# Shaping a minibinder against the strand face of a single-stranded DNA-binding protein

A lone phenylalanine, carried on a loop beside a set of β-strands, was the most distinctive residue of the site. The target was a single-stranded DNA-binding protein from Pterygota, the winged insects, and its strands offered threonines and aliphatic side chains bordered by arginines.

Target sequence: MEKTLNEVTLLGRVGGEPQKRGTEEHPVVIFSLATHTNYKYDTGEFVQRTDWHRICVFKPTLRDTVYTYLKKGQRVYVSGRLTYGEIKDEAGNPRTTTAIVADDVIFFQSDSS

The starting design was a helical minibinder of 69 residues: EYYTLEEVIAIGRETAETEESYDMYMMAAVVIEEENEAGGNDGISRKQLASLLDFAREQDREMREARNS

Backbone model:
């Protein structure tokens, strides 16, 4: 079979407290991650754009670590893969869902005290 | 009728054949539930659940076809 590659790496800040969803037998931990891009327009105007990434953690040890220790506002490095779902809306039209499934999350803790 | 995300995830366990198709199902369910919350609804409709289950079956069929090629 043809070999392919699907890898994503992100460095950003956690937008809210991680949530644990699903069942006790099969949980998933979810958080949002903000990254920023700065643009300079031809007019000389500077604009910062923020992208919000949905991060899903299924790996048992990693998801438990993320749920227990990750806090809103923390700086994290995420590596994983892009995933897509294709479902139909109420009208029967196809639509695409997306999330990043994390393989690793590395915490950067700010020491303020 | 609306289902909680937790109910939807449990239901999908009976449909998905592989851990990968189940993870993809769970990811899609999470996205739908979050979008519904943004629109003022809590949970996942029966029609959305049916679509998620069809998605899981489609993923499983594609994986079986890949193994056979």
């Amino acid at each position: 079979m043809e070999k392919t590659l699907n890898e994503v790496t992100l460095l950003g800040r956690v937008g809210g407290e991680p949530q644990k969803r699903g069942t006790e037998e099969h949980p998933v931990v979810i958080f949002s991650l903000a990254t920023h891009t700065n643009y300079k327009y031809d007019t000389g105007e500077f604009v910062q754009r923020t992208d919000w990434h949905r991060i899903c953690v299924f790996k048992p040890t990693l998801r438990d670590t993320v749920y227990t220790y990750l806090k809103k506002g923390q700086r994290v490095y995420v590596s994983g893969r892009l995933t897509y779902g294709e479902i139909k809306d109420e009208a029967g039209n196809p639509r695409t869902t997306t999330a990043i499934v994390a393989d690793d999350v590395i915490f950067f803790q700010s020491d303020s005290s | 009728e609306y289902y909680t995300l937790e109910e939807v995830i449990a239901i999908g366990r009976e449909t998905a054949e592989t851990e990968e198709s189940y993870d993809m199902y769970m990811m899609a369910a999470v996205v739908i539930e979050e979008e519904n919350e943004a629109g003022g609804n809590d949970g996942i409709s029966r029609k959305q659940l049916a679509s998620l289950l069809d998605f899981a079956r489609e993923q499983d069929r594609e994986m079986r076809e890949a193994r056979n090629s």

Its helix 2 supplied most of the contacts, while helix 3 met the target between Gly85 and Glu90. A script chose the replacements, making each new design from the running best. All structures and binding effects described here were computed, and none was observed in an experiment.

## Helix 2 and the Glu90 loop

The first design carried Val30→Ile/Gln48→Glu, which, put simply, was predicted to make the binder stick to the target more tightly. Binder residue 30 still rested against the target's own Ile30. On helix 3, Gln48 had only grazed target Glu90, whereas Glu48 formed a salt bridge with target Arg95. Binder Met27 also shifted from target Tyr84 and Ala99 toward Cys56, Phe58 and Val101. The new charge pair was a plausible contributor, although neither replacement was tested alone. Both were carried forward.

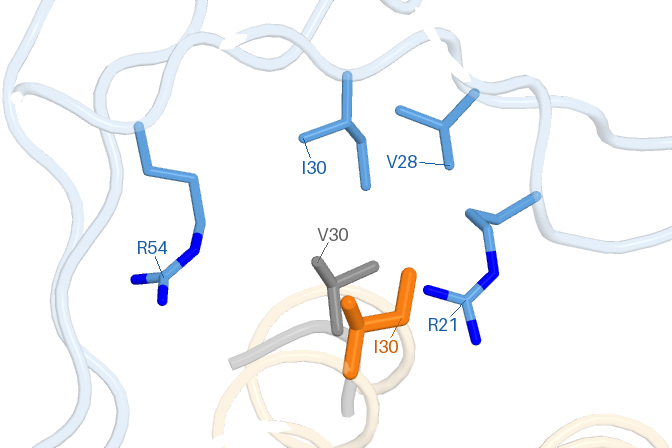
Val30→Ile is shown with the old side chain in gray, the new one in orange, and target Arg21, Val28, Ile30 and Arg54 in blue. The close-ups each come from a single predicted structure, whose polar contacts are dashed; the text goes by what most predictions agree on, which may be fewer bonds.

For predicted binding, Ala28→Ser/Ser45→Met was harmful. Serine at 28, like alanine, scarcely reached the target strands. In the binder's loop, Ser45 had hydrogen-bonded to target Glu90, while methionine could only lie against it. Depriving a carboxylate of its hydroxyl partner may have caused the decline, and the running best was retained.

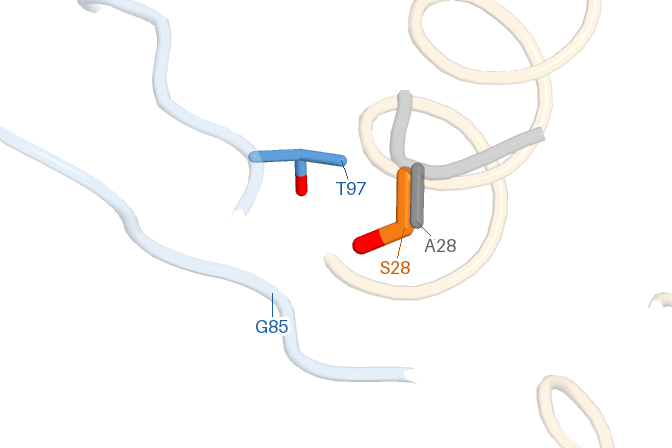
Ala28→Ser is shown beside target Gly85 and Thr97.

With Lys47→Arg, computed binding came out about equal to that of the running best. Lysine had leaned on target Glu90 and hydrogen-bonded to its backbone, while arginine kept the positive charge but only brushed that residue. The lysine's particular contacts therefore seemed dispensable. The replacement was not adopted.

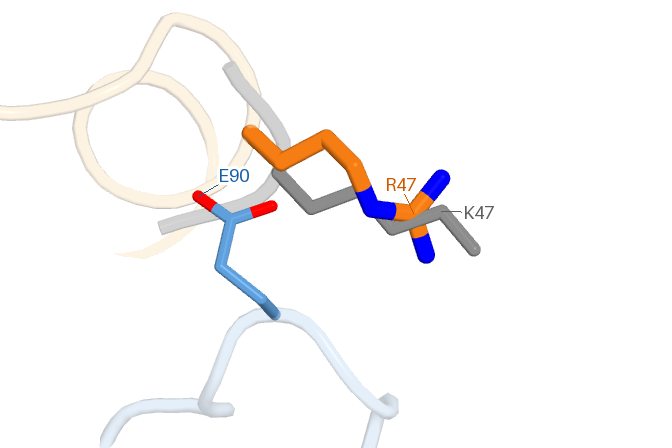
Lys47→Arg is shown beside target Glu90.

## The patch around Phe58 and its surroundings

Arg13→His/Met24→Tyr/Met27→Tyr/Ser45→Lys left the design a far weaker binder in the prediction, and it was discarded. It could not be placed reliably on the target, so only the old contacts offered clues. Binder Arg13 and Met24 had made little contact, Ser45 had bonded to target Glu90, and Met27 had nestled among target Cys56, Phe58, Thr83 and Val101. A rigid tyrosine ring may not have fitted where that flexible chain lay, although the other replacements could have shared the blame.

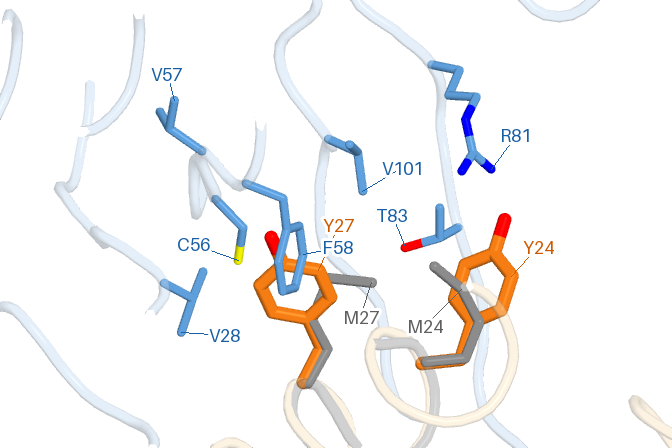
Met27→Tyr and Met24→Tyr are laid onto the earlier design's pose, near target Cys56, Phe58, Arg81, Thr83 and Val101.

Met27→Ile alone made the modelled binder hold the target more tightly, and it entered the running best. Of the methionine's partners, isoleucine kept only target Phe58, so the contacts did not explain the gain. One possibility was that a compact hydrophobic side chain gave up less freedom of movement on binding.

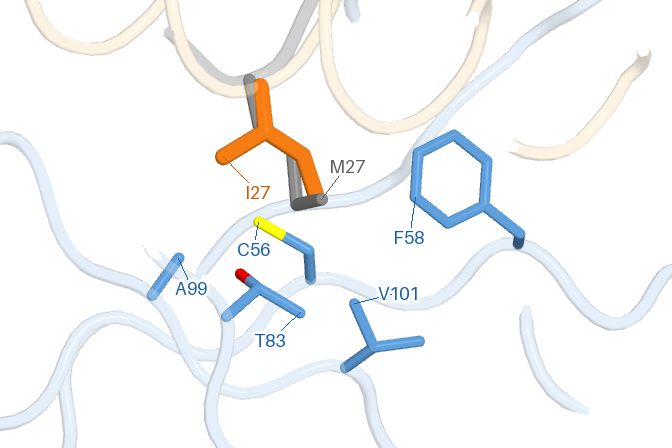
Met27→Ile is shown among target Cys56, Phe58, Thr83, Ala99 and Val101.

For expected binding, Tyr22→His/Ile27→Ala/Glu34→Gln/Leu52→Ala was very harmful, and the design was set aside without a dependable model of its complex. Binder Tyr22 had rested on target His26, Ile27 on target Phe58 and Leu52 on target Ile87, while Glu34 had bridged target Arg21 and Arg54. Removing hydrophobic bulk and a negative charge together probably undermined several parts of the interface.

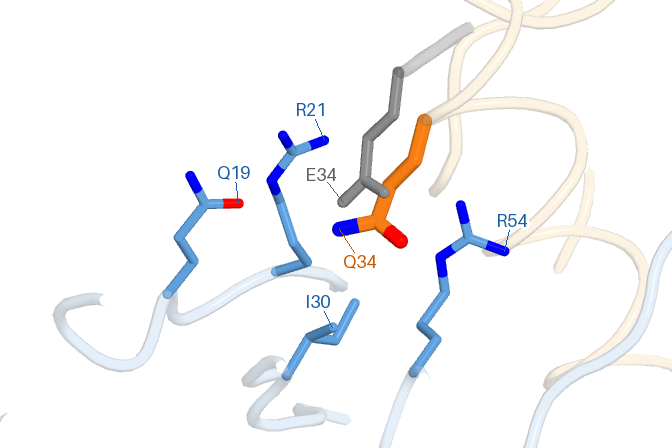
Glu34→Gln is shown with target Gln19, Arg21, Ile30 and Arg54.

With Met24→Ser/Ile27→Val/Glu48→Asp/Phe55→Asn, predicted binding came out far weaker than for the running best, which stayed in place. The original side chains had met target Thr83, Phe58, Arg95 and Gly85, respectively. Every replacement was smaller, and those at 24 and 55 exchanged hydrophobic groups for polar ones. Lost packing was thus a reasonable inference, but the binder's position was too uncertain to confirm it.

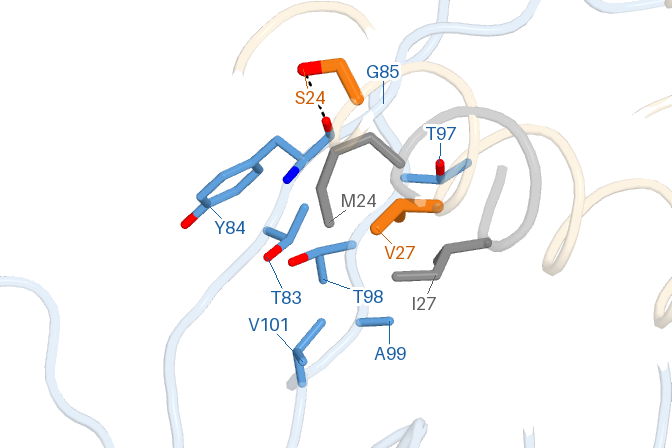
Ile27→Val and Met24→Ser are shown near target Thr83, Tyr84, Thr97, Ala99 and Val101.

## The charged rim and the His26 loop

Tyr22→Thr/Glu48→Asp yielded a much weaker predicted binder, with no well-defined bound arrangement, and was rejected. Threonine lacked the ring that Tyr22 had laid against target His26. Aspartate kept the charge of Glu48 but, being a methylene shorter, might have fallen short of target Arg95. Either loss, or both, could have been responsible.

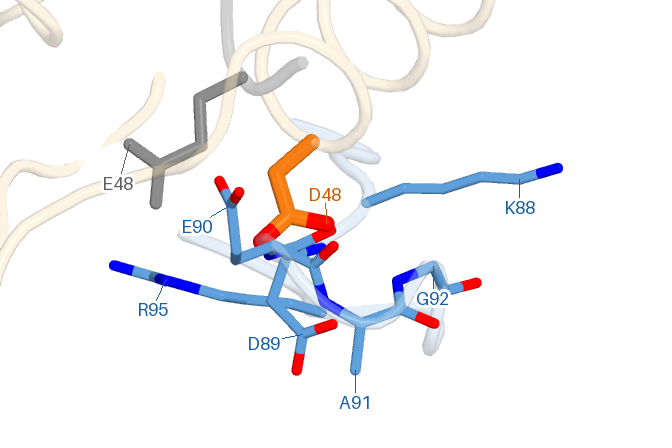
Glu48→Asp is laid onto the earlier design's pose, beside target Arg95 and the stretch from Lys88 to Gly92.

In plain terms, Ile30→Trp/Glu33→Thr was predicted to loosen the binder's hold. The tryptophan extended beyond target Ile30 to Arg54 and Cys56, but Thr33 lost the salt bridge that glutamate had made with target Arg21. Elsewhere, binder Glu35 gained a bridge to target Arg54, while binder Met26 left target Val28. The added contacts apparently did not repay the lost charge or the cost of accommodating a large ring, and neither replacement was kept.

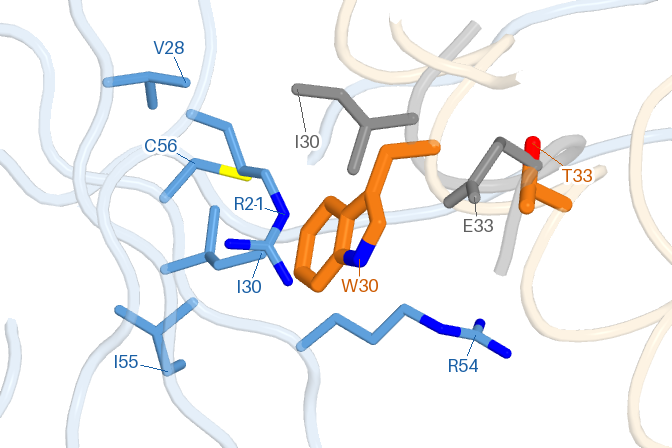
Ile30→Trp/Glu33→Thr is shown with target Arg21, Val28, Ile30, Arg54 and Cys56.

Leu5→Gln/Lys47→Glu was severely detrimental to computed binding and was dropped. Residue 5, on helix 1, only skimmed target Arg21 in either form. Glu47, however, put a negative charge close to target Glu90, where the lysine had packed, and binder Ser45 lost its hydrogen bond to that same glutamate. Repulsion between the carboxylates was the likeliest explanation.

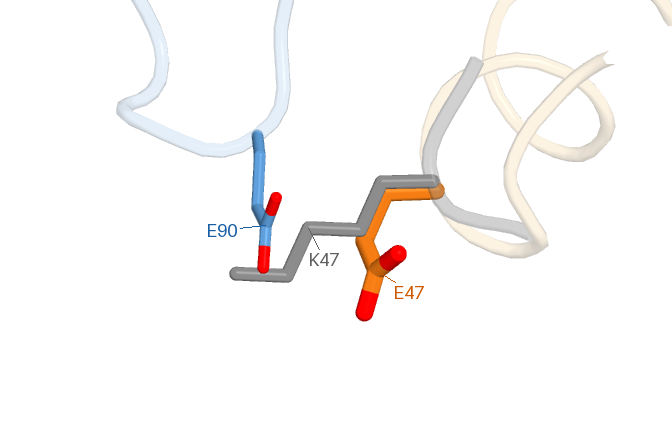
Lys47→Glu is shown beside target Glu90.

With Asp23→His, modelled binding came out weaker than for the running best, so the aspartate stayed. Both side chains lay against target Phe58, but histidine did not reproduce the hydrogen bond to target His26 in this design. That loss may have outweighed a new contact between binder Arg13 and the same target histidine.

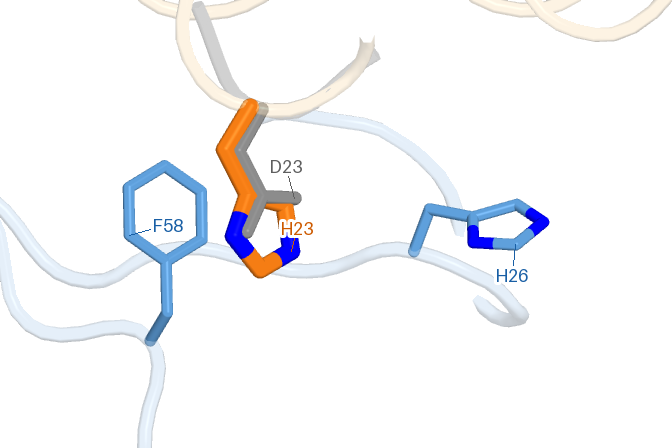
Asp23→His is shown with target His26 and Phe58.

## The central strands and their flanks

Glu20→Asp/Ile27→Ala/Val31→Ile/Lys47→Ala left a binder predicted to be far weaker, and it was not pursued. Asp20 preserved a salt bridge with target Arg81, and Ala47 still touched target Glu90. Ile31 added target Thr98 and Ala99 to the valine's partners, Arg54 and Thr97. Ala27, by contrast, hardly reached target Phe58, and binder Asp23 lost its bond to target His26. A gap at 27, perhaps combined with crowding at 31, could have accounted for the result.

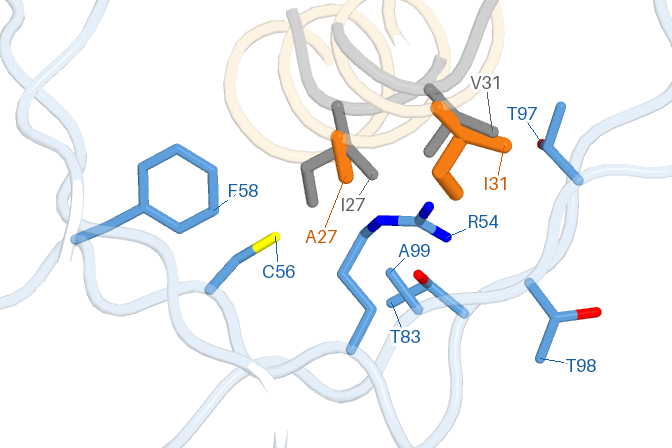
Val31→Ile and Ile27→Ala are shown with target Arg54, Cys56, Phe58, Thr83, Thr97 and Ala99.

Put simply, Met26→Ala/Glu34→Asn was expected to make the binder stick far less tightly, and the running best stood. No trustworthy complex emerged. Met26 had covered target His26, Val28 and Phe58, a span probably beyond alanine, and neutral asparagine could not replace the salt bridges from Glu34 to target Arg21 and Arg54. The two effects could not be separated.

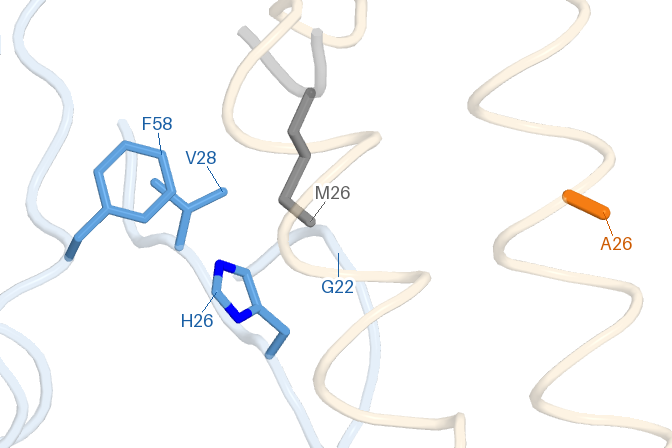
Met26→Ala is laid onto the earlier design's pose, near target Gly22, His26, Val28 and Phe58.

For predicted binding, Ala28→His/Ile32→Val/Gly39→Arg/Lys47→Ala was beneficial, and all four replacements were carried forward. Where Ala28 had merely grazed target Thr97, histidine hydrogen-bonded to target Thr83 and Thr97 and lay across Tyr84, Gly85 and Thr98. A flat ring with polar nitrogens seemed well suited to this hydroxyl-rich surface. Val32 kept target Ile87 but lost Arg95 and Thr97, while Ala47 settled against target Asp89 and Glu90, bonding to the latter through its own backbone. Arg39 brought a positive charge near target Arg95, a possible liability. His28 was the most conspicuous change, but its contribution was not isolated.

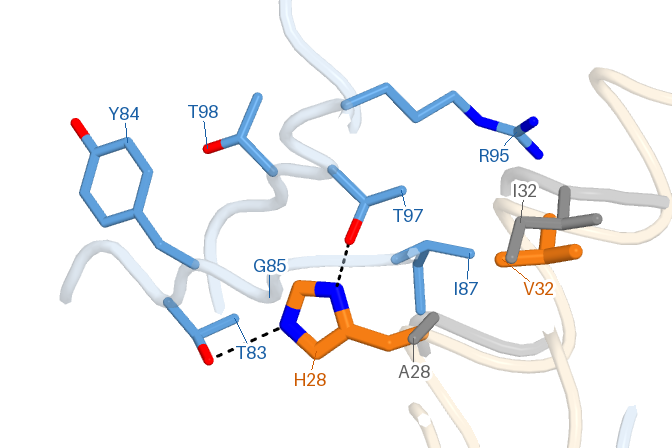
Ala28→His and Ile32→Val are shown with target Thr83, Tyr84, Gly85, Ile87, Arg95 and Thr97.

With His28→Ala/Arg39→Leu, computed binding fell below that of the running best, which was retained. Leucine removed the like-charge approach to target Arg95 but found no lasting partner, and alanine surrendered the histidine's hydrogen bonds and packing. A decline despite the relief of a possible repulsion supported a role for His28, although position 39 had changed too.

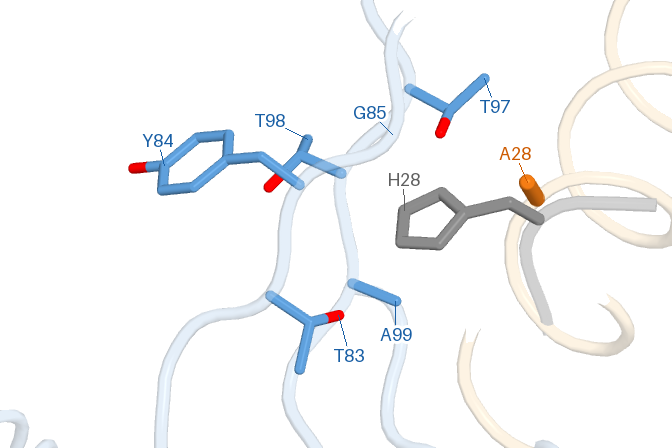
His28→Ala is shown with target Thr83, Tyr84, Gly85, Thr97, Thr98 and Ala99.

Asp23→His/Glu34→Asp left the design a stronger predicted binder, and both replacements were adopted. Here His23 kept the hydrogen bond to target His26 and rested against both that ring and Phe58. Asp34 preserved the bridges to target Arg21 and Arg54 and added packing against the latter, although binder Glu33 lost its bridge to target Arg21. Since Asp23→His alone had been unfavorable, its effect may have depended on Asp34 or on the replacements adopted in between, or Asp34 may have supplied the gain itself.

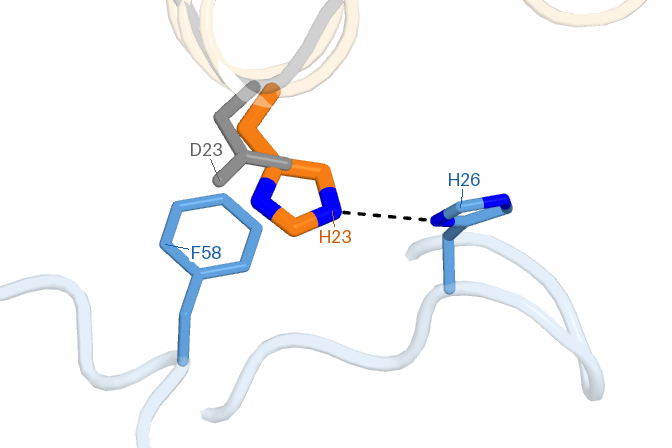
Asp23→His is shown beside target His26 and Phe58.

## The interface as a whole

This last design was the best overall, with predicted binding far stronger than at the start. It carried Asp23→His/Met27→Ile/Ala28→His/Val30→Ile/Ile32→Val/Glu34→Asp/Gly39→Arg/Lys47→Ala/Gln48→Glu.

Final sequence: EYYTLEEVIAIGRETAETEESYHMYMIHAIVVEDENEARGNDGISRAELASLLDFAREQDREMREARNS

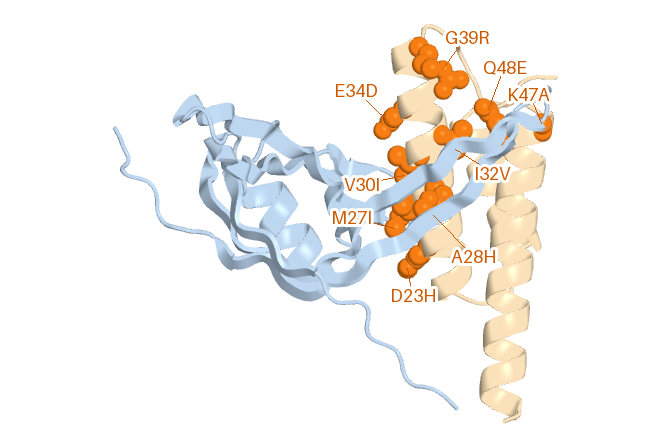
The final complex is shown with the target in pale blue, the binder in pale orange, and the side chains that differ from the start as orange spheres.

The predictions favored a helix 2 with medium-sized hydrophobic side chains at its center: isoleucine at 27 against target Cys56 and Phe58, supported by binder Met24, Met26, Ile30 and Val31. Around these, they favored histidine at 28 for target Thr83 and Thr97, with an aromatic ring at 22 and a hydrogen-bonding residue at 23 for target His26. The target's arginines were best met by acids, notably at 34 for Arg21 and Arg54 and, as glutamate, at 48 for Arg95. On helix 3, Leu52 and Phe55 covered target Ile87 and Gly85.

The predictions disfavored an acid at 47 beside target Glu90, a neutral amide at 34, and loss of the serine at 45. Designs also fared poorly with large rings at 27 or 30, or with side chains trimmed at 26 or 27. Among the gains, only isoleucine over methionine at 27 was shown by a single replacement, so most of these preferences remained inferences from replacements made together.